# Editing a nanobody against a Veillonella ASCH domain-containing protein

The surface this nanobody covers on its target, an ASCH domain-containing protein from Veillonella, is built from several helices and their neighboring loops. It mixes acidic side chains with nonpolar and aromatic ones. All structures here are predicted, and every binding outcome is computed from them rather than measured.

Target sequence: MRALALWPIYATAVAVGDKKIEYRTWKTPYRGDILICATAKNQGKDLPRSMAICIVELYDIKPNKREAGLYDWHLRNVRLIEPFETKCKLNLYNLDCEPKIVDIHDADDIADYWESLGIIDLSDYREE

Starting nanobody: DVQLVESGGGLVHPGGSLRLSCAASGRTISKYDMGWFRQAPGKDREFVAAISAKDGSTYYADSVQGRFTISRDNDKNSVYLQMNSLKPEDTAVYYCAAKWPYRLGLDPDIFKYWGRGTQVTVSS

Predicted complex (target, then binder):
Amino acid sequence: MRALALWPIYATAVAVGDKKIEYRTWKTPYRGDILICATAKNQGKDLPRSMAICIVELYDIKPNKREAGLYDWHLRNVRLIEPFETKCKLNLYNLDCEPKIVDIHDADDIADYWESLGIIDLSDYREE
Amino acid sequence: DVQLVESGGGLVHPGGSLRLSCAASGRTISKYDMGWFRQAPGKDREFVAAISAKDGSTYYADSVQGRFTISRDNDKNSVYLQMNSLKPEDTAVYYCAAKWPYRLGLDPDIFKYWGRGTQVTVSS
């Protein structure tokens, strides 16, 4: 399966449906599903890291209107997966995996799901 | 749940200043992205300002850039909007709102918790 590594905050934004465009300085003829992997970068305990977390469809790549040499990768059809640990690689790479789709679409339910698995810690948001 | 209560609205002449406060209760807001929105009669709710929980970065609508300042006081569990050089076009109900930091963007639909609003009227 094709995979793309994003920093935890951006990978999470894709998973919850907030991020619909990824910016890259390179393009590919590939169109189809991409496994989104959160890198190991520590951006807080409320974000998954070193994990594959969702599948998204890359359906178009267009030159960025504001910056020459930059490309807008257009994303749609996000599907949450049962997350699994993985080491991220550069660029668009192949990962041998059979991800299991999880039928959760609401961002708050996704966060609750990840917390229930122990991959994120939301205790700071739940304190009285 | 987080409860948000705005205060500090009122009537002011053009060119005047107001400071809005948003007091939070139920939970600490230090971990939430906080924002201010406004709604004039007959219009959609629009983004005014936001402050990031993760790094304190601030964001402003073009119409208020340079005139309004959002700030946060975690010790008082409060967010503020300093409004300077007020114009009649700033007349609206102003709402305080909170969202998870991983929800990117400033669309009202991604904000989870909302206050009831405070009226600001700028009139000569």

Residues are numbered sequentially along each chain, not by an antibody scheme. Each variant is made from the working design, the best nanobody so far, and compared with it.

## 1. W100R, L104K, D107T and I110A

Editing CDR3 with W100R, L104K, D107T and I110A yields a binder predicted to grip the target less firmly than the starting design. The edits trade hydrophobic bulk for positive charge and remove an acid. Neither design settles into a reliable pose, so contacts cannot explain the difference. The starting nanobody remains the working design.

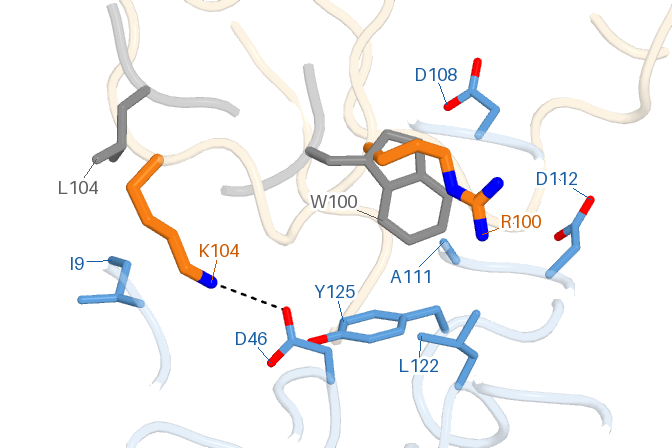
W100R and L104K, with old side chains in gray, new ones in orange, and target residues including D46, D108 and Y125 in blue. The close-ups each come from a single predicted structure, whose polar contacts are dashed; a bond that most other predictions lack is treated as absent in the text.

## 2. P101G

Variant P101G is predicted to be strongly affinity-enhancing. The nanobody now takes a well-defined pose, in which the backbone of G101 in CDR3 hydrogen-bonds to target Y125. Proline restricts the backbone and lacks an amide hydrogen, so glycine may let the loop reach a shape that suits this surface. P101G enters the working design.

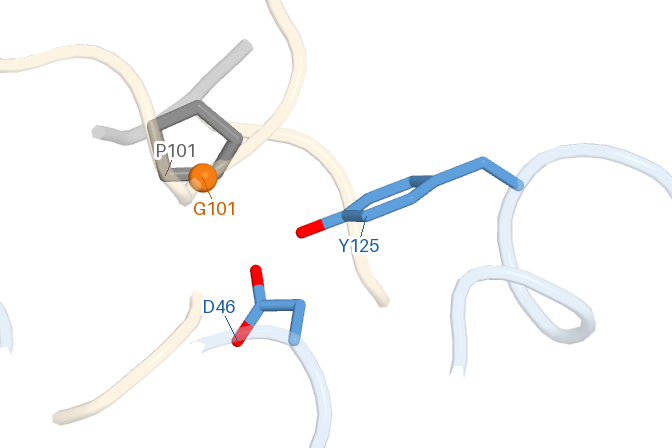
P101G beside target D46 and Y125.

## 3. T28S

Under T28S, predicted binding to the target is essentially unaffected. Neither threonine nor serine at this CDR1 position keeps a lasting contact with the target, which probably explains why losing a methyl group matters so little. The edit is set aside.

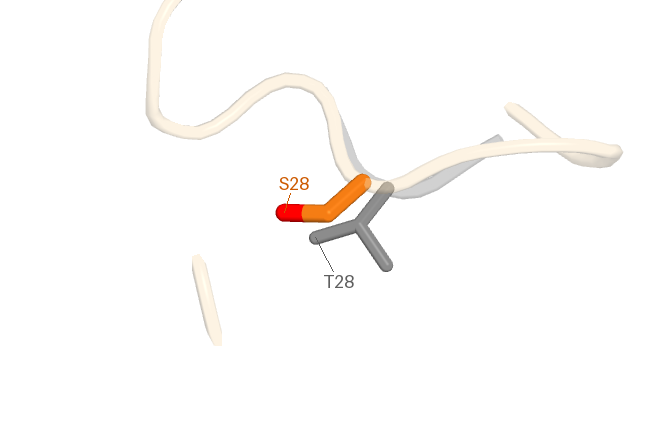
T28S, with no target residue near enough to be drawn.

## 4. Y102K, L104S, I110M and K112F

When introduced together, Y102K, L104S, I110M and K112F are predicted to impair binding severely. In the working design's CDR3, Y102 rests against target T12 and A111, hydrogen-bonds to target D108, and bonds through its backbone to target D46. Binder L104 lies against target Y10 and A13, with a backbone hydrogen bond to target D18. Binder K112 forms a salt bridge with target D108, while binder I110 only grazes target D18.

The variant cannot be placed reliably. Losing a ring, a hydrophobic side chain and a charge pair could all contribute, but their effects cannot be separated. The working design stands.

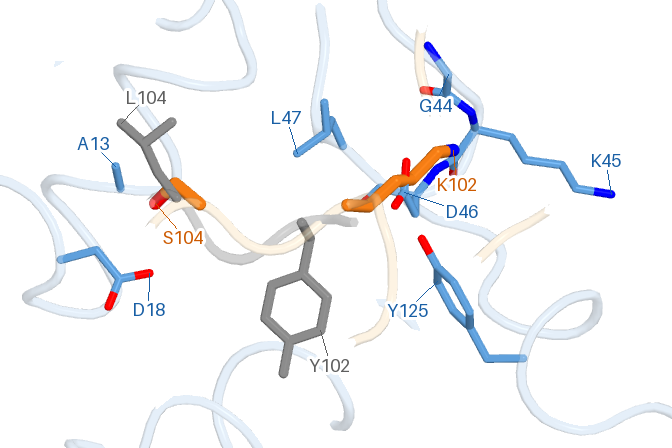
Y102K and L104S laid onto the earlier pose, near target A13, D18, D46 and Y125.

## 5. G26T, Y32E, Y102V and L104G

Combining G26T, Y32E, Y102V and L104G yields a binder expected to grip far less firmly than the working design. In CDR1, G26 has no stable contact to lose, but Y32 leans on target Y125 and hydrogen-bonds to its backbone. The variant has no dependable pose. Glutamate may be unwelcome near this acidic surface, and valine and glycine likely leave gaps where binder Y102 and L104 meet the target helices. None of these edits is kept.

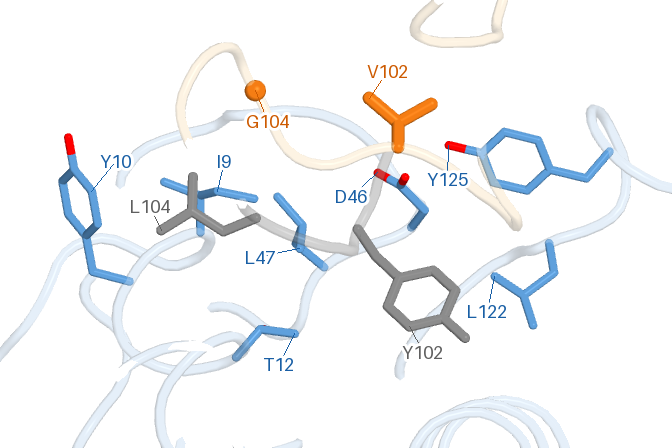
Y102V and L104G superimposed on the earlier pose, with target Y10, T12, D46 and Y125.

## 6. W100Y and Y102R

The variant with W100Y and Y102R is computed to be sharply affinity-lowering. Before the edits, W100 in CDR3 sits against target Y125; afterwards, the nanobody's placement is uncertain. Arginine might seem a good partner for target D46 and D108, yet it may poorly replace a ring lying against target T12 and A111. Neither edit is tested alone, and the pair is dropped.

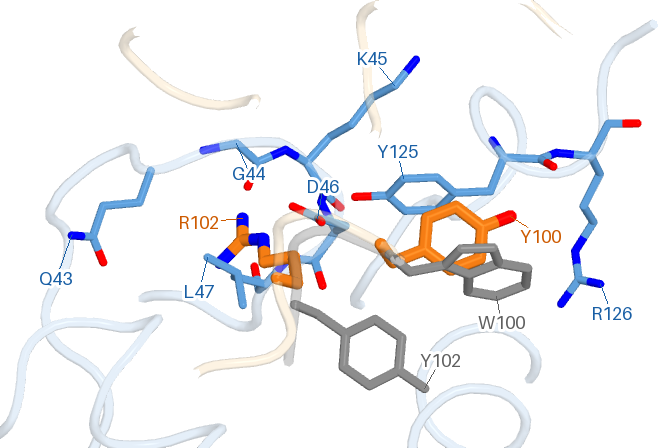
Y102R and W100Y laid onto the earlier pose, near target D46, L47 and Y125.

## 7. R103H

Under R103H, modelled binding is much worse. R103 in CDR3 lies along target D18 and A107 and forms a salt bridge with that aspartate. With histidine, no convincing pose remains. Histidine is shorter and mostly uncharged, so this single edit suggests that the position needs arginine's reach, its charge or both. The working design keeps R103.

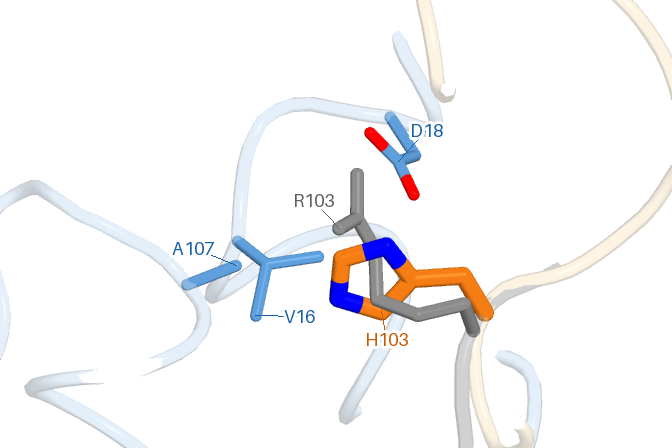
R103H with target V16, D18 and A107.

## 8. T28S and W100Y

When introduced into this binder, T28S and W100Y greatly improve predicted binding. Binder Y100 rests on target Y125, as the tryptophan does before the edit. Binder S28 now meets target E127, and their backbones share a hydrogen bond. Elsewhere, binder K31 gains packing against target Y125, and binder Y102 against target D46 and L122. Binder R27 gives up its hydrogen bond to the backbone of target Y125 and its packing against target E127.

T28S alone is neutral, so the smaller ring at position 100 may help CDR1 settle differently, though whether it needs the serine is untested. The result also casts suspicion on Y102R in variant 6. Both T28S and W100Y are carried forward.

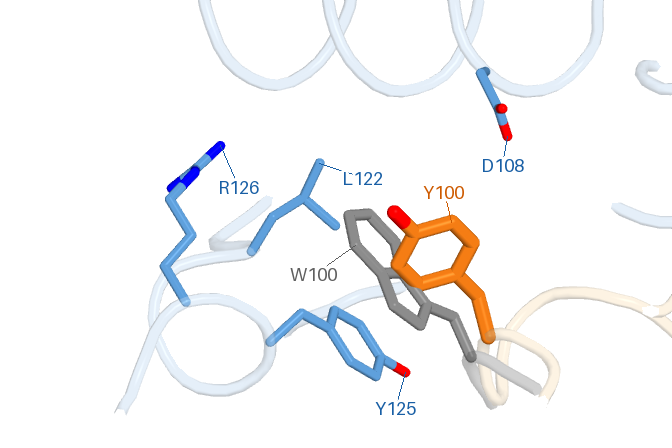
W100Y among target D108, L122, Y125 and R126.

## 9. R27Q, K31R, R103F and I110K

The set R27Q, K31R, R103F and I110K yields a binder predicted to hold the target far less firmly. In the working design, R27 and I110 only brush the target, while K31 lies against target D124 and Y125. The variant lacks a trustworthy pose. Phenylalanine cannot preserve the salt bridge from binder R103 to target D18, a likely cost given R103H, although the other edits may contribute. All are discarded.

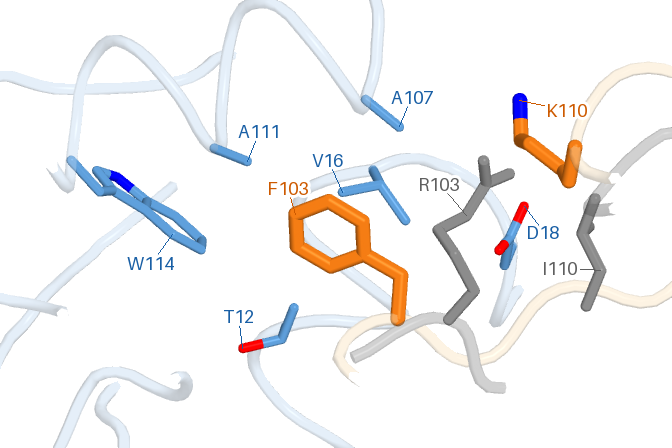
R103F and I110K near target V16, D18, A107 and W114.

## 10. Y32F and Y100V

The variant carrying Y32F and Y100V is predicted to be affinity-lowering. Both new side chains still touch target Y125, but binder F32 lacks the hydroxyl and loses the hydrogen bond to that residue's backbone. Binder S28 loses its bond to target E127, and binder K31 its packing against target Y125, although binder R27 regains its bond to the Y125 backbone. A smaller, branched valine may support CDR1 less well, but either edit could be responsible. Neither is kept.

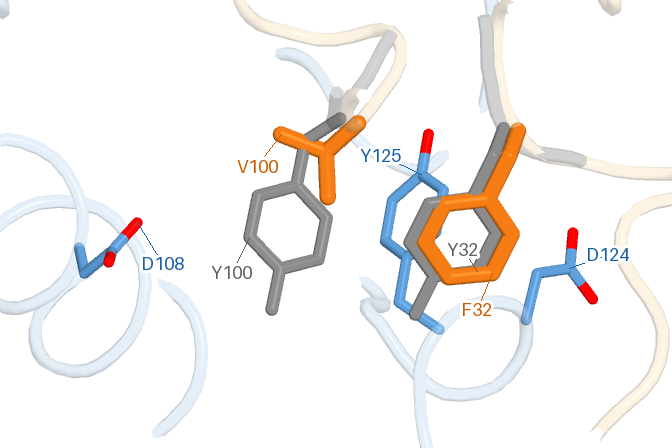
Y32F and Y100V with target D108, D124 and Y125.

## 11. K31W and Y32K

Under K31W and Y32K, computed binding is far worse. These edits reverse the order of a basic and an aromatic residue in CDR1, and the pose becomes unreliable. Plausibly, lysine suits target D124 and a ring suits target Y125, and the reversal spoils both matches. The working design is unchanged.

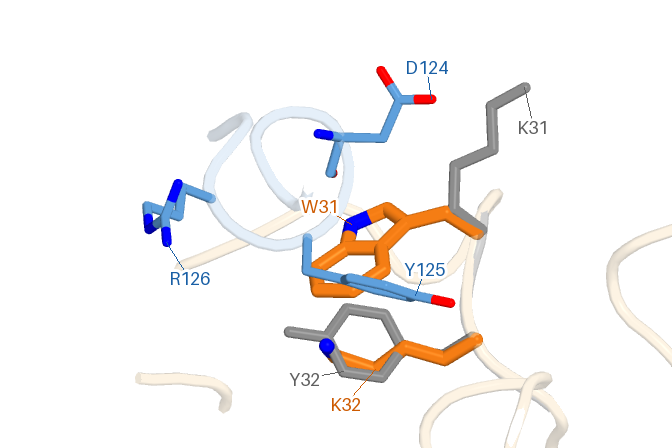
K31W and Y32K superimposed on the earlier pose, beside target D124, Y125 and R126.

## 12. G26R, Y32W, K54R and Y102W

Introduced together, G26R, Y32W, K54R and Y102W improve predicted binding. Binder W102 retains the tyrosine's packing against target D46, A111 and Y125, exchanges target L47 and L122 for T12 and A107, and loses the hydrogen bond to target D108. Binder W32 stays against target Y125 without bonding to its backbone.

In CDR2, R54 does what the lysine does, forming a salt bridge with target D46 and a hydrogen bond to the backbone of target Q43. Binder position 26 only skims target E128 either way. Broader rings may outweigh the lost hydrogen bonds, and added positive charge may suit the acidic surface, but the gain belongs to the set. All four edits join the working design.

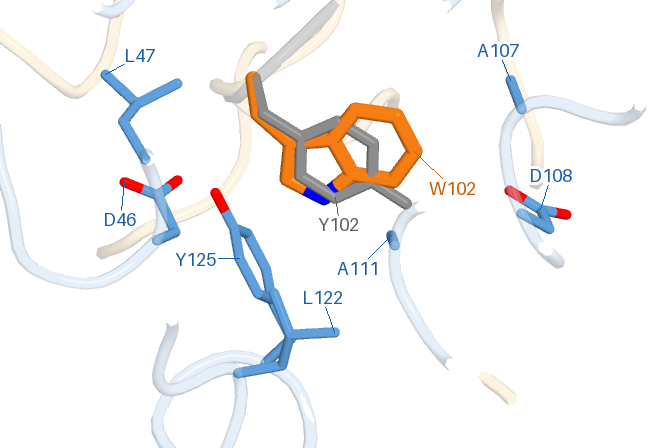
Y102W among target D46, A107, D108, A111 and Y125.

## 13. Y100K

Y100K yields a binder expected to grip less firmly than the working design. Binder K100 still contacts target Y125 and even adds a salt bridge with target D108. However, binder S28 loses its backbone bond to target E127, and binder W102 no longer rests on target T12. As in variant 10, replacing this tyrosine comes with losses elsewhere, suggesting that it helps position the loops. The working design keeps Y100.

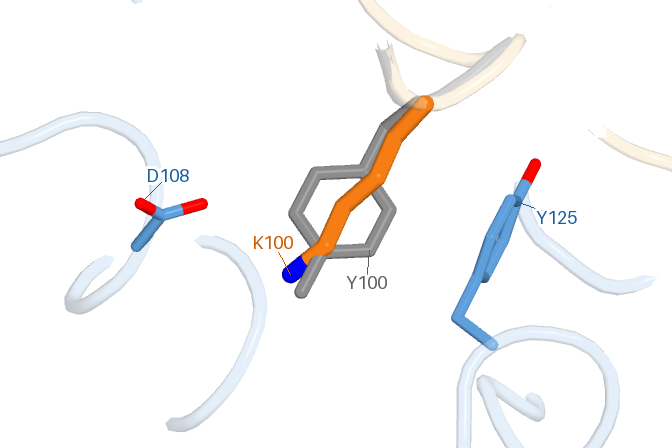
Y100K beside target D108 and Y125.

## 14. R27G, K31R, R54K and G101V

The variant combining R27G, K31R, R54K and G101V is modelled as strongly affinity-lowering. Binder R31 gains a salt bridge with target D124 and packing against target Y125, but much else loosens. Binder G27 loses the packing against target R126, K54 makes no lasting contact, and V101 lacks the backbone hydrogen bond to target Y125. Binder W102 also slips off target A107 and Y125.

Lysine at position 54 engages the target in earlier designs, so its detachment here may reflect a wider shift, perhaps from valine crowding the glycine site. The edits are dropped.

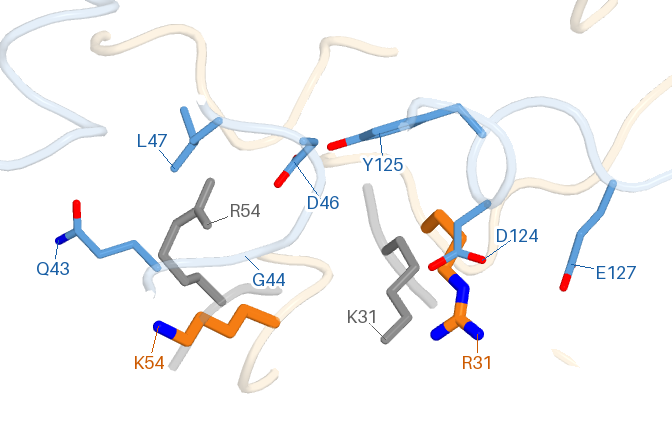
K31R and R54K with target Q43, D46, D124 and Y125.

## 15. R27E, S28Y, K31N and G101S

Under R27E, S28Y, K31N and G101S, predicted binding is worse. Binder S101 keeps the backbone hydrogen bond to target Y125 and also bonds to it through its side chain, while binder N31 lies against target D124 and Y125. However, binder E27 only grazes the target's tail, and binder Y28 trades the backbone bond to target E127 for packing against target E128. Making CDR1 more negative beside this acidic tail may outweigh the gains. The working design stays as it is.

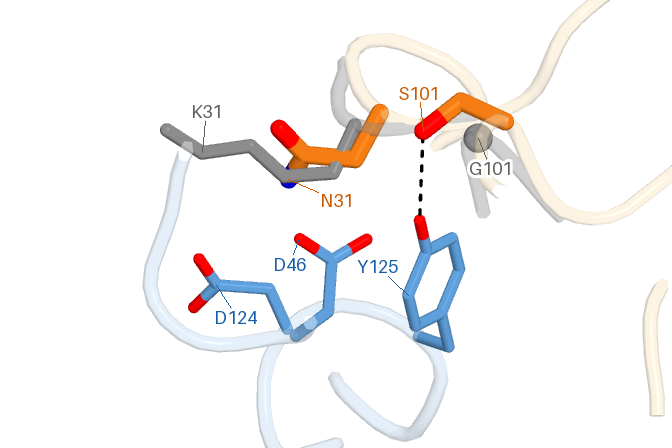
G101S and K31N near target D46, D124 and Y125.

## The final design and what this target wants

The best design is variant 12, which carries G26R, T28S, Y32W, K54R, W100Y, P101G and Y102W. It has a confidently modelled interface and is predicted to bind far better than the starting nanobody.

Final sequence: DVQLVESGGGLVHPGGSLRLSCAASRRSISKWDMGWFRQAPGKDREFVAAISARDGSTYYADSVQGRFTISRDNDKNSVYLQMNSLKPEDTAVYYCAAKYGWRLGLDPDIFKYWGRGTQVTVSS

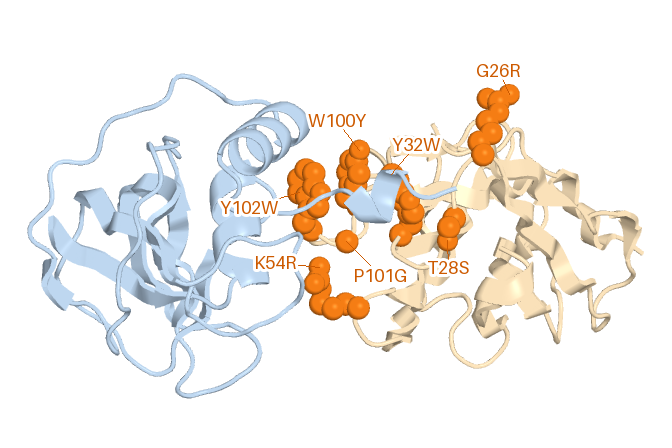
The whole final complex, with the target in pale blue, the binder in pale orange, and side chains that differ from the start as orange spheres.

The predictions favor a binder that surrounds target Y125, with rings at binder positions 32 and 100 and a backbone hydrogen bond from G101. They favor a large aromatic residue at position 102, reaching target T12, D46, A107 and A111. The best design also keeps a hydrophobic L104 against target Y10 and A13, and a small S28 whose backbone pairs with target E127.

Around this core, the predictions favor basic side chains facing target acids: binder R103 with D18, R54 with D46, K112 with D108, and K31 beside D124. Single edits support Y100, G101 and R103 most directly; the other preferences are inferred from grouped edits and contacts.

The predictions argue against proline at binder position 101, replacing R103, and trading the Y100 ring for a salt bridge. More tentatively, they disfavor valine at 101, non-aromatic residues at 32 or 102, shrinking L104, and adding acids to CDR1.